# Reviewing minibinder mutations against a ubiquitin-like protein

Target, a ubiquitin-like protein from Neoptera: MVCRPIPSDKINLRLILVSGKTEEFLFSATESAGEIAQHVFDNWPEDWAEEAVAKAEILRLIYQGRFLHSNVTLGALGLPFGRTTVMHLVPRENLPEPNSQDQRQKSKGGSSSCCSTSCSIL

Starting design, a three-helix minibinder of 63 residues: SFSRRARNYLNFFRHFAEQAGPENLGDLRELYEIILERLRREGEEEAMRRLRELYEEALRRFQ

Here is the predicted structure of the unmutated complex.
């Protein structure tokens, strides 16, 4: 039985992963999307082990068809207290190097790839 | 046909796209690129083609 009363001063977020897995987390209206992502990263559910990410900055919240900026608070979105709001949580991995010139720079093993900072292709 | 993981990616994108409006086109493209890259890494070429179709359908709706 996972249905419990939601405190009247909190917002319950039901987060859906790309895999379809879900979990619920309680937040206050003053918490921002960035703080929420950090909290979820720090309290990663056991059922989500296969979806684990390397760091909190990879996680992005999606609400009503939009990625939330990290500084947007739940209060700024006007979400109802004491009720469940559904959002999606997506691991935003770095894009592959933006190299329309990769055949020209394929042997570029230099450090200048730092402009994308994470060229991890996994 | 699609693997379970690829099907989940496509379903996630479809749900997002159905909720997106014209002002969300940038975010729609961003999610498209995220999922496309994951499908590419997993070798899911048919799913990539289907994802492109879903993306283009969404773009047509918002013209």
């Amino acid at each position: 039985m996972v249905c419990r009363p939601i405190p009247s001063d909190k917002i319950n977020l039901r987060l859906i992963l790309v895999s379809g897995k879900t979990e619920e987390f309680l937040f206050s209206a003053t918490e921002s999307a960035g703080e929420i992502a950090q909290h979820v990263f720090d309290n990663w559910p056991e059922d989500w082990a296969e979806e684990a990410v390397a760091k909190a900055e990879i996680l992005r919240l999606i609400y009503q068809g939009r990625f939330l900026h990290s500084n947007v608070t739940l209060g700024a979105l006007g979400l109802p207290f004491g009720r469940t709001t559904v959002m999606h949580l997506v691991p935003r991995e770095n894009l592959p190097e933006p190299n329309s010139q990769d055949q020209r720079q394929k042997s570029k093993g230099g450090s200048s790839s730092c402009c994308s900072t994470s060229c991890s292709i996994l | 046909s699609f693997s379970r993981r690829a099907r989940n990616y496509l379903n996630f994108f479809r749900h997002f796209a159905e909720q997106a409006g014209p002002e969300n086109l940038g975010d729609l493209r961003e999610l498209y690129e995220i999922i496309l890259e994951r499908l590419r890494r997993e070798g899911e070429e048919e799913a990539m083609r289907r994802l492109r179709e879903l993306y283009e359908e969404a773009l047509r709706r918002f013209q």

The site was a largely hydrophobic patch of target strands and loops, made up of Leu17, Val18, Ile62, Phe67, His88 and Val90. The binder covered it with Tyr9, Phe12 and Phe16 from helix 1 and Leu31 and Ile34 from helix 2.

At the rim, binder Asn8 and Asp27 hydrogen-bonded to the backbone of target Ser19 and Phe67, respectively. Binder Glu30 formed salt bridges with target Arg60 and Arg92, as did binder Arg38 and Arg41 with target Glu93.

All structures and outcomes described here were computed, not measured.

## F12W

F12W ranked far lower than the starting design. Binder Phe12 had nestled among target Leu17, Val18, Ile62, His88 and Val90, whereas the mutant could not be placed reliably. The larger indole ring probably did not fit.

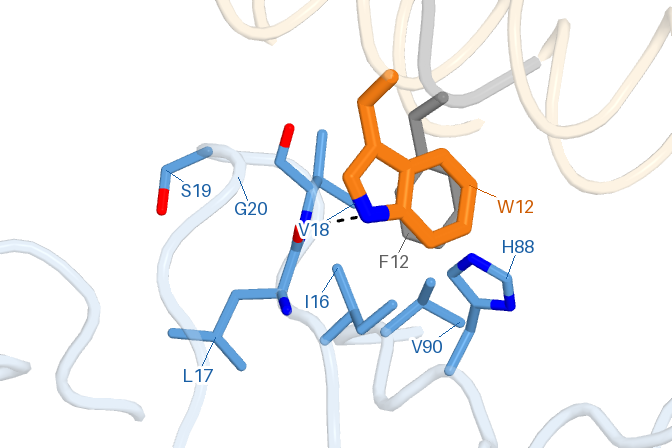
F12W, with the old side chain in gray, the new in orange, and target residues including Leu17, Val18, His88 and Val90 in blue. These views use one predicted model apiece and draw its polar contacts as dashes; a bond that most other predictions lack is treated as absent in the text.

## N8Y+E37V

N8Y+E37V was predicted to diminish binding. Binder Asn8 had bonded to the backbone of target Ser19, while Glu37 on helix 2 only grazed target Pro96. The mutant's pose was uncertain, and the two effects could not be separated.

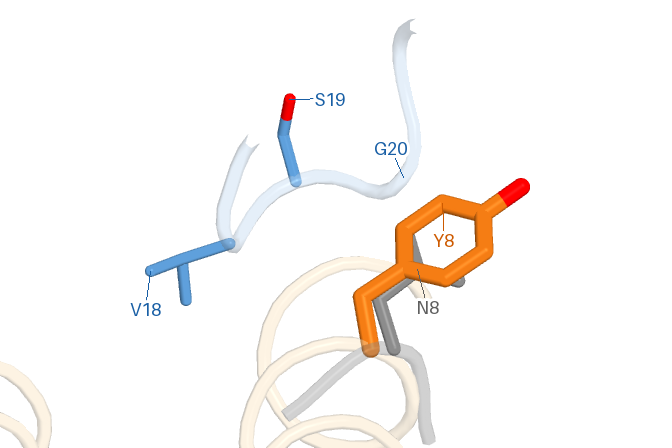
N8Y beside target Val18, Ser19 and Gly20.

## H15S+F16M+E45R

With H15S+F16M+E45R, the modelled interface improved greatly, and all three mutations were carried forward. Binder Met16 kept phenylalanine's contacts with target Ile62 and Gly65 and added Arg66 and Phe67, perhaps because a flexible chain follows that loop better.

Binder Ser15 brushed target His88, where histidine had made no lasting contact, and position 45 on helix 3 stayed off the interface. Binder Leu31 gained target Ile62, while binder Ile34 lost target Val90.

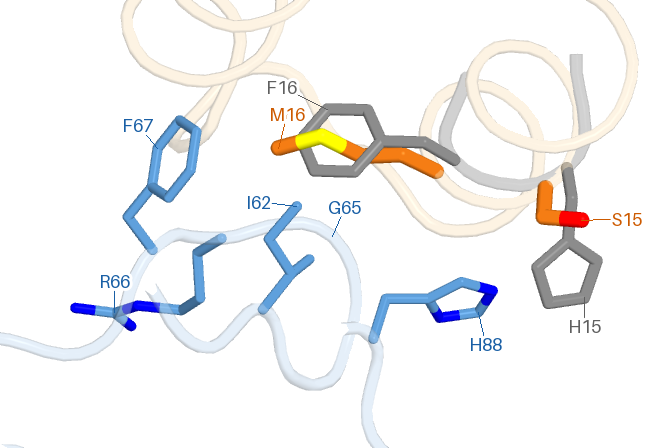
F16M and H15S with target Ile62, Gly65, Arg66, Phe67 and His88.

## F12V+A20H

F12V+A20H ranked far below the running best. Binder Val12 reached only target Val18 and His88, suggesting that it was too short to span the patch. In the binder's loop, His20 lost alanine's faint contact with target Gly65. New polar contacts elsewhere did not compensate.

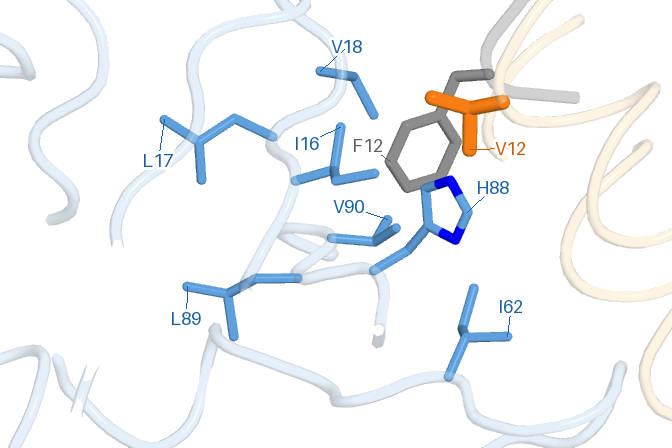
F12V facing target Leu17, Val18, Ile62, His88 and Val90.

## M16F

The reversion M16F was predicted to bind more weakly. Binder Phe16 still met target Ile62, Gly65 and Arg66 but missed Phe67. This isolated methionine as a contributor to the earlier gain.

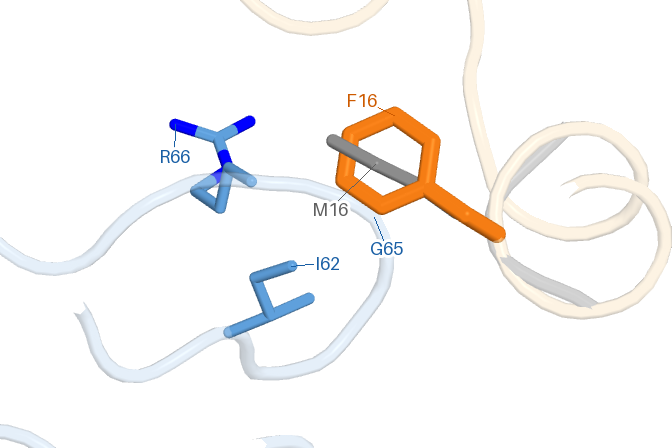
M16F near target Ile62, Gly65 and Arg66, with the old binder laid onto the new pose.

## G21S+E37R

G21S+E37R ranked far higher and became the running best. Binder loop position 21 stayed clear of the target, and position 37 traded a glancing contact with target Asn94 for one with Glu93. Binder Gln19 gained a hydrogen bond to the backbone of target Gly65. A positive charge near target Glu93 may have helped, but these modest changes did not fully explain the gain.

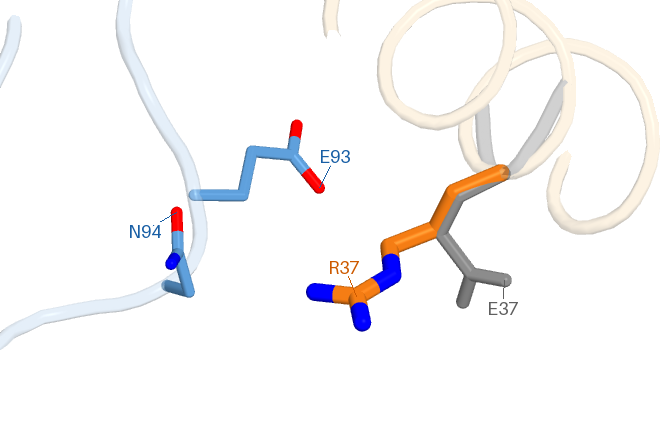
E37R near target Glu93 and Asn94, with the old binder superimposed on the new pose.

## R41Q+R60M

The modelled interface deteriorated sharply with R41Q+R60M. Neutral Gln41 lost the salt bridge to target Glu93, a plausible cause, since the binder's own position 60 on helix 3 engaged the target in neither form. Binder Met16 also lost target Arg66, and binder Leu31 lost target Ile62.

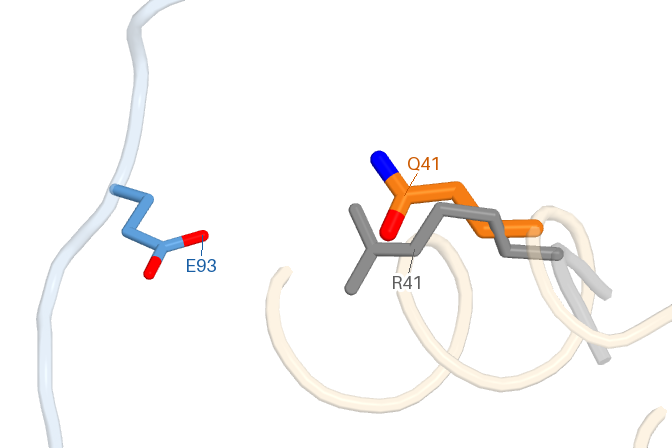
R41Q and target Glu93.

## S15V+R38P+R60E

S15V+R38P+R60E ranked lower. Binder Pro38 exchanged arginine's salt bridge with target Glu93 for packing against Leu95. The pose shifted, possibly because proline disturbed helix 2, and binder Phe12 lost target Leu17 and Ile62. Binder position 15 still only skimmed target His88, and binder position 60 remained out of contact.

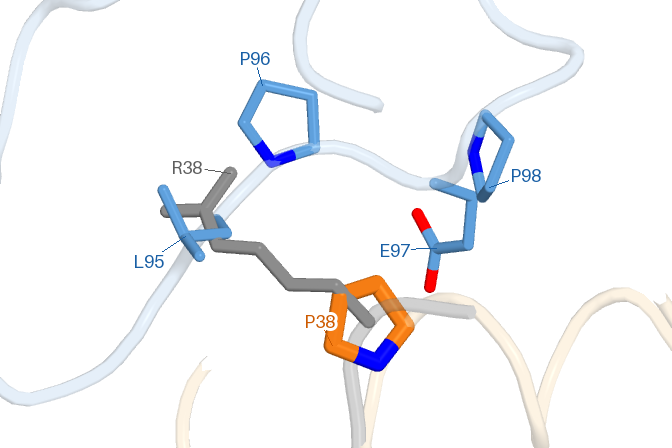
R38P near target Leu95 through Pro98, with the old binder overlaid on the new pose.

## E30Q+R37Q

E30Q+R37Q was predicted to bind far more weakly. Binder Gln30 still lay against target Phe67, but the salt bridge to target Arg92 became a hydrogen bond. Binder Gln37 lost the light contact with target Glu93. Each mutation removed a complementary charge, so either could have mattered.

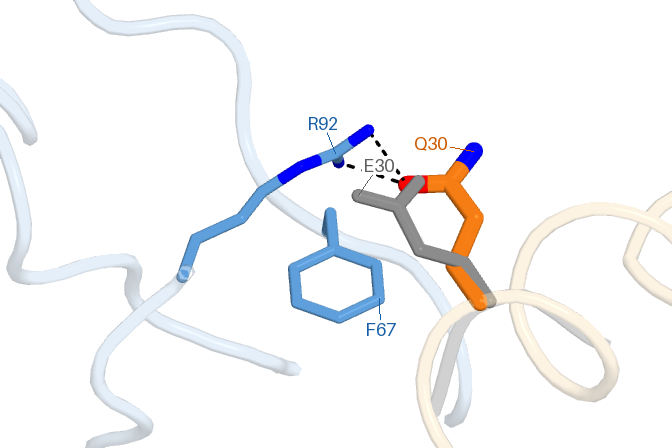
E30Q with target Phe67 and Arg92.

## Q19E

Q19E left the ranking essentially unchanged and was not kept. At this helix 1 position, both side chains rested on target Gln64 and hydrogen-bonded to the backbone of Gln64 and Gly65, so the added charge appeared to matter little.

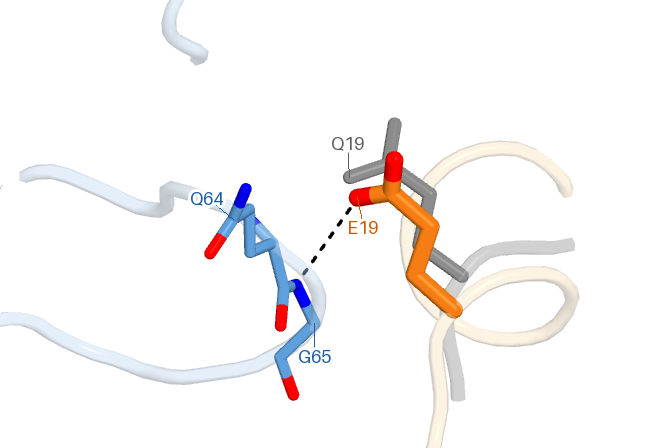
Q19E beside target Gln64 and Gly65.

## E30A

E30A ranked far lower. Binder Ala30 still touched target Phe67 but could not pair with Arg92. Nearby, binder Asp27 lost its backbone hydrogen bond and binder Leu31 lost target Val90. The glutamate's salt bridge probably helped hold helix 2 in place.

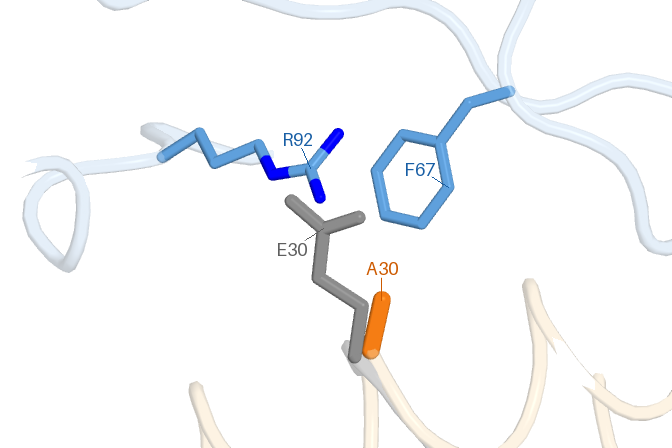
E30A with target Phe67 and Arg92.

## N8Y

On its own, N8Y was predicted to diminish binding greatly. Binder Tyr8 lay against target Ser19 and Gly20 but lacked asparagine's hydrogen bond to the Ser19 backbone. Extra packing was apparently a poor substitute for a short, well-placed amide.

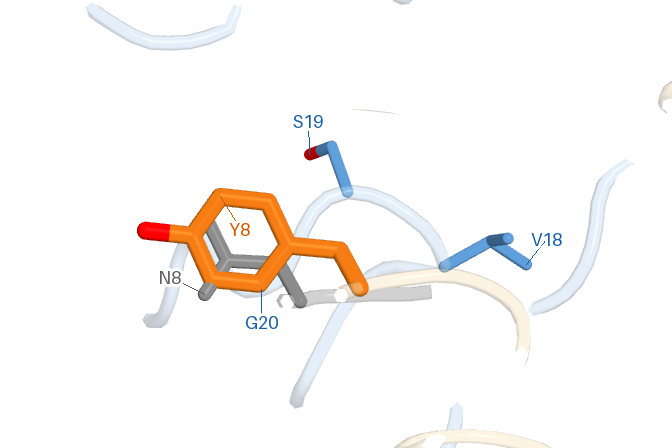
N8Y against target Val18, Ser19 and Gly20.

## M16K

With M16K, the modelled interface deteriorated severely. Binder Met16 had covered target Ile62 and the Gly65 to Phe67 loop, but the mutant had no dependable pose. Lysine is similarly long and flexible, so burying its charge was the likely problem.

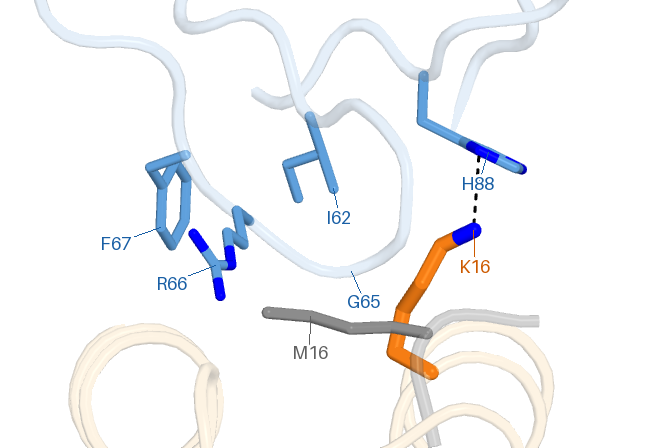
M16K among target Ile62, Gly65, Arg66, Phe67 and His88.

## F12S+S15Y+I34W

F12S+S15Y+I34W ranked far lower. Serine removed the binder's central ring, while bulky aromatics replaced binder Ser15 near target His88 and binder Ile34 against target Arg92. No reliable pose emerged, and either lost packing or crowding could have been responsible.

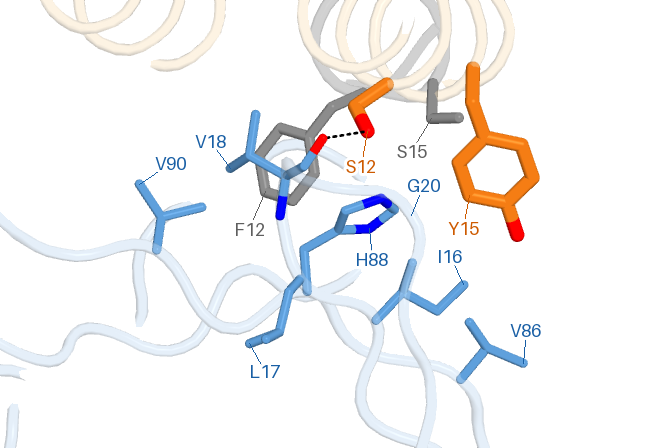
F12S and S15Y near target Leu17, Val18, Val86, His88 and Val90.

## Y9I+R41H

Weaker binding was predicted for Y9I+R41H. Binder Ile9 preserved tyrosine's contact with target Val18, whereas binder His41, shorter than arginine and mostly neutral, lost the salt bridge to target Glu93. That loss seemed the likelier cause, although it was not isolated.

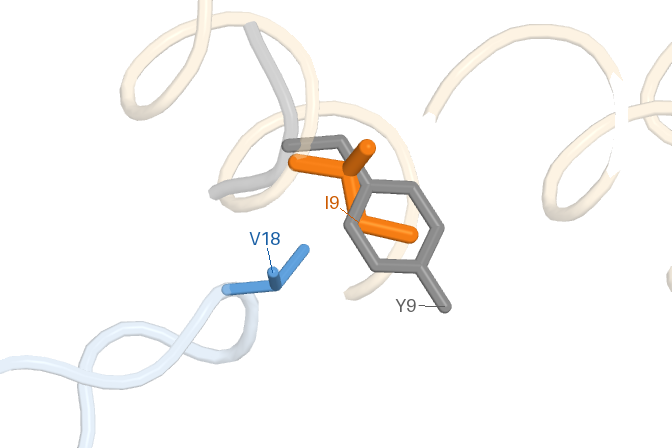
Y9I beside target Val18.

## A20V

A20V was predicted to boost binding and was carried forward. In the binder's loop, Val20 just reached target Gly65, where alanine had made no steady contact. A little more nonpolar coverage may have helped. The contacts gave only a partial explanation, because binder Gln19 lost its hydrogen bond to target Gly65 and binder Asp27 lost target Arg66.

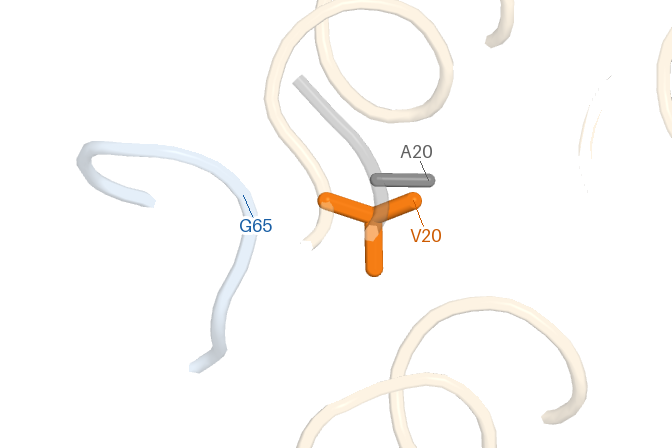
A20V next to target Gly65.

## N8Q+F12M+I35V

N8Q+F12M+I35V ranked far below the new running best. The longer binder Gln8 touched target Ser19 and Gly20 without the backbone hydrogen bond. Binder Met12 kept target Val18, His88 and Val90 but lost Leu17, Ile62 and Leu89. On helix 2, Val35 lost a faint contact with target Val18. Any of these losses could have contributed.

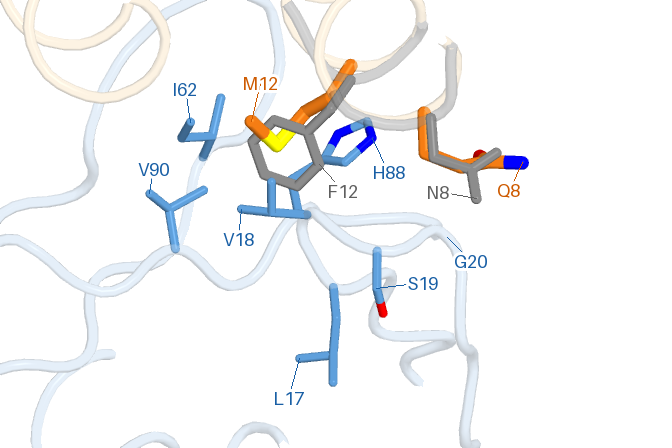
F12M and N8Q with target Leu17 through Gly20, Ile62, His88 and Val90.

## I35Q

The modelled interface deteriorated with I35Q. Both side chains merely grazed target Val18, but binder Phe12 lost target Leu89 and binder Leu31 lost target Val90. Isoleucine may have supported these hydrophobic neighbors. A new hydrogen bond from binder Arg38 to the backbone of target Pro91 did not make up the difference.

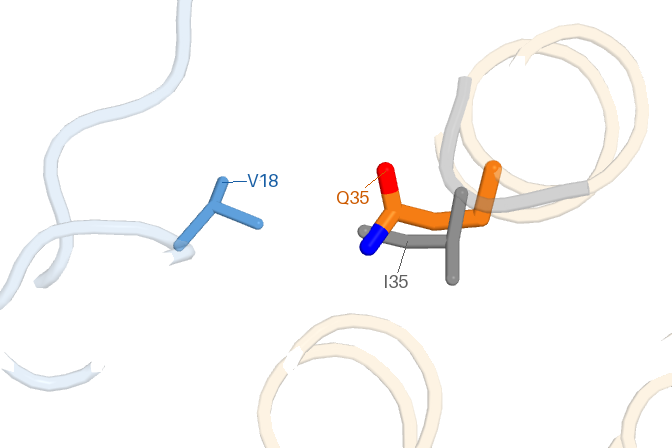
I35Q near target Val18.

## F12I+R41H

F12I+R41H was predicted to bind much more weakly. Binder Ile12, like valine earlier, retained only target Val18 and His88, and binder His41 again lost the salt bridge to target Glu93. The hydrophobic center and the charged rim thus lost contacts together.

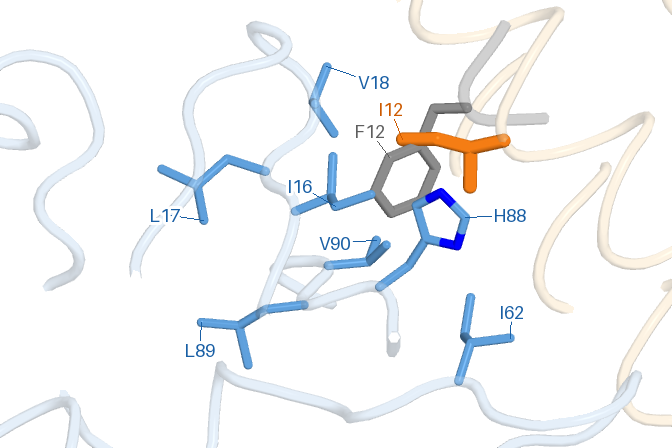
F12I facing target Leu17, Val18, Ile62, His88, Leu89 and Val90.

## H15S+F16M+A20V+G21S+E37R+E45R

The best design overall carried these mutations. It ranked far higher than the start, and its interface was predicted with confidence.

Final sequence: SFSRRARNYLNFFRSMAEQVSPENLGDLRELYEIILRRLRREGEREAMRRLRELYEEALRRFQ

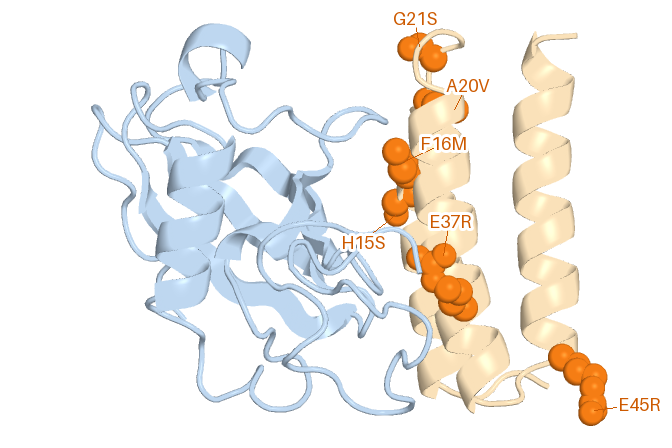
The final complex, with the target in pale blue, the binder in pale orange, and side chains that differ from the start as orange spheres.

## What this target wants from a binder

At the center, the predictions favored phenylalanine at binder position 12, spanning target Leu17, Val18, Ile62 and His88 through Val90. Every mutant that replaced it ranked far lower, although only tryptophan was tested alone. Beside target Ile62 and the Gly65 loop, they favored flexible, uncharged methionine at binder position 16 over phenylalanine and especially lysine. Nonpolar Val20 and Ile35 were preferred at the binder's margins.

At the rim, the predictions favored binder Asn8 against the backbone of target Ser19, and binder Glu30 near target Arg60 and Arg92. They also favored arginines at binder positions 37, 38 and 41 near target Glu93, though that evidence came only from combined mutations.

The changes to avoid, by these predictions, were reshaping the central side chain, burying a charge in the hydrophobic patch, enlarging binder Asn8, removing the rim's salt bridges and, less certainly, putting proline in helix 2.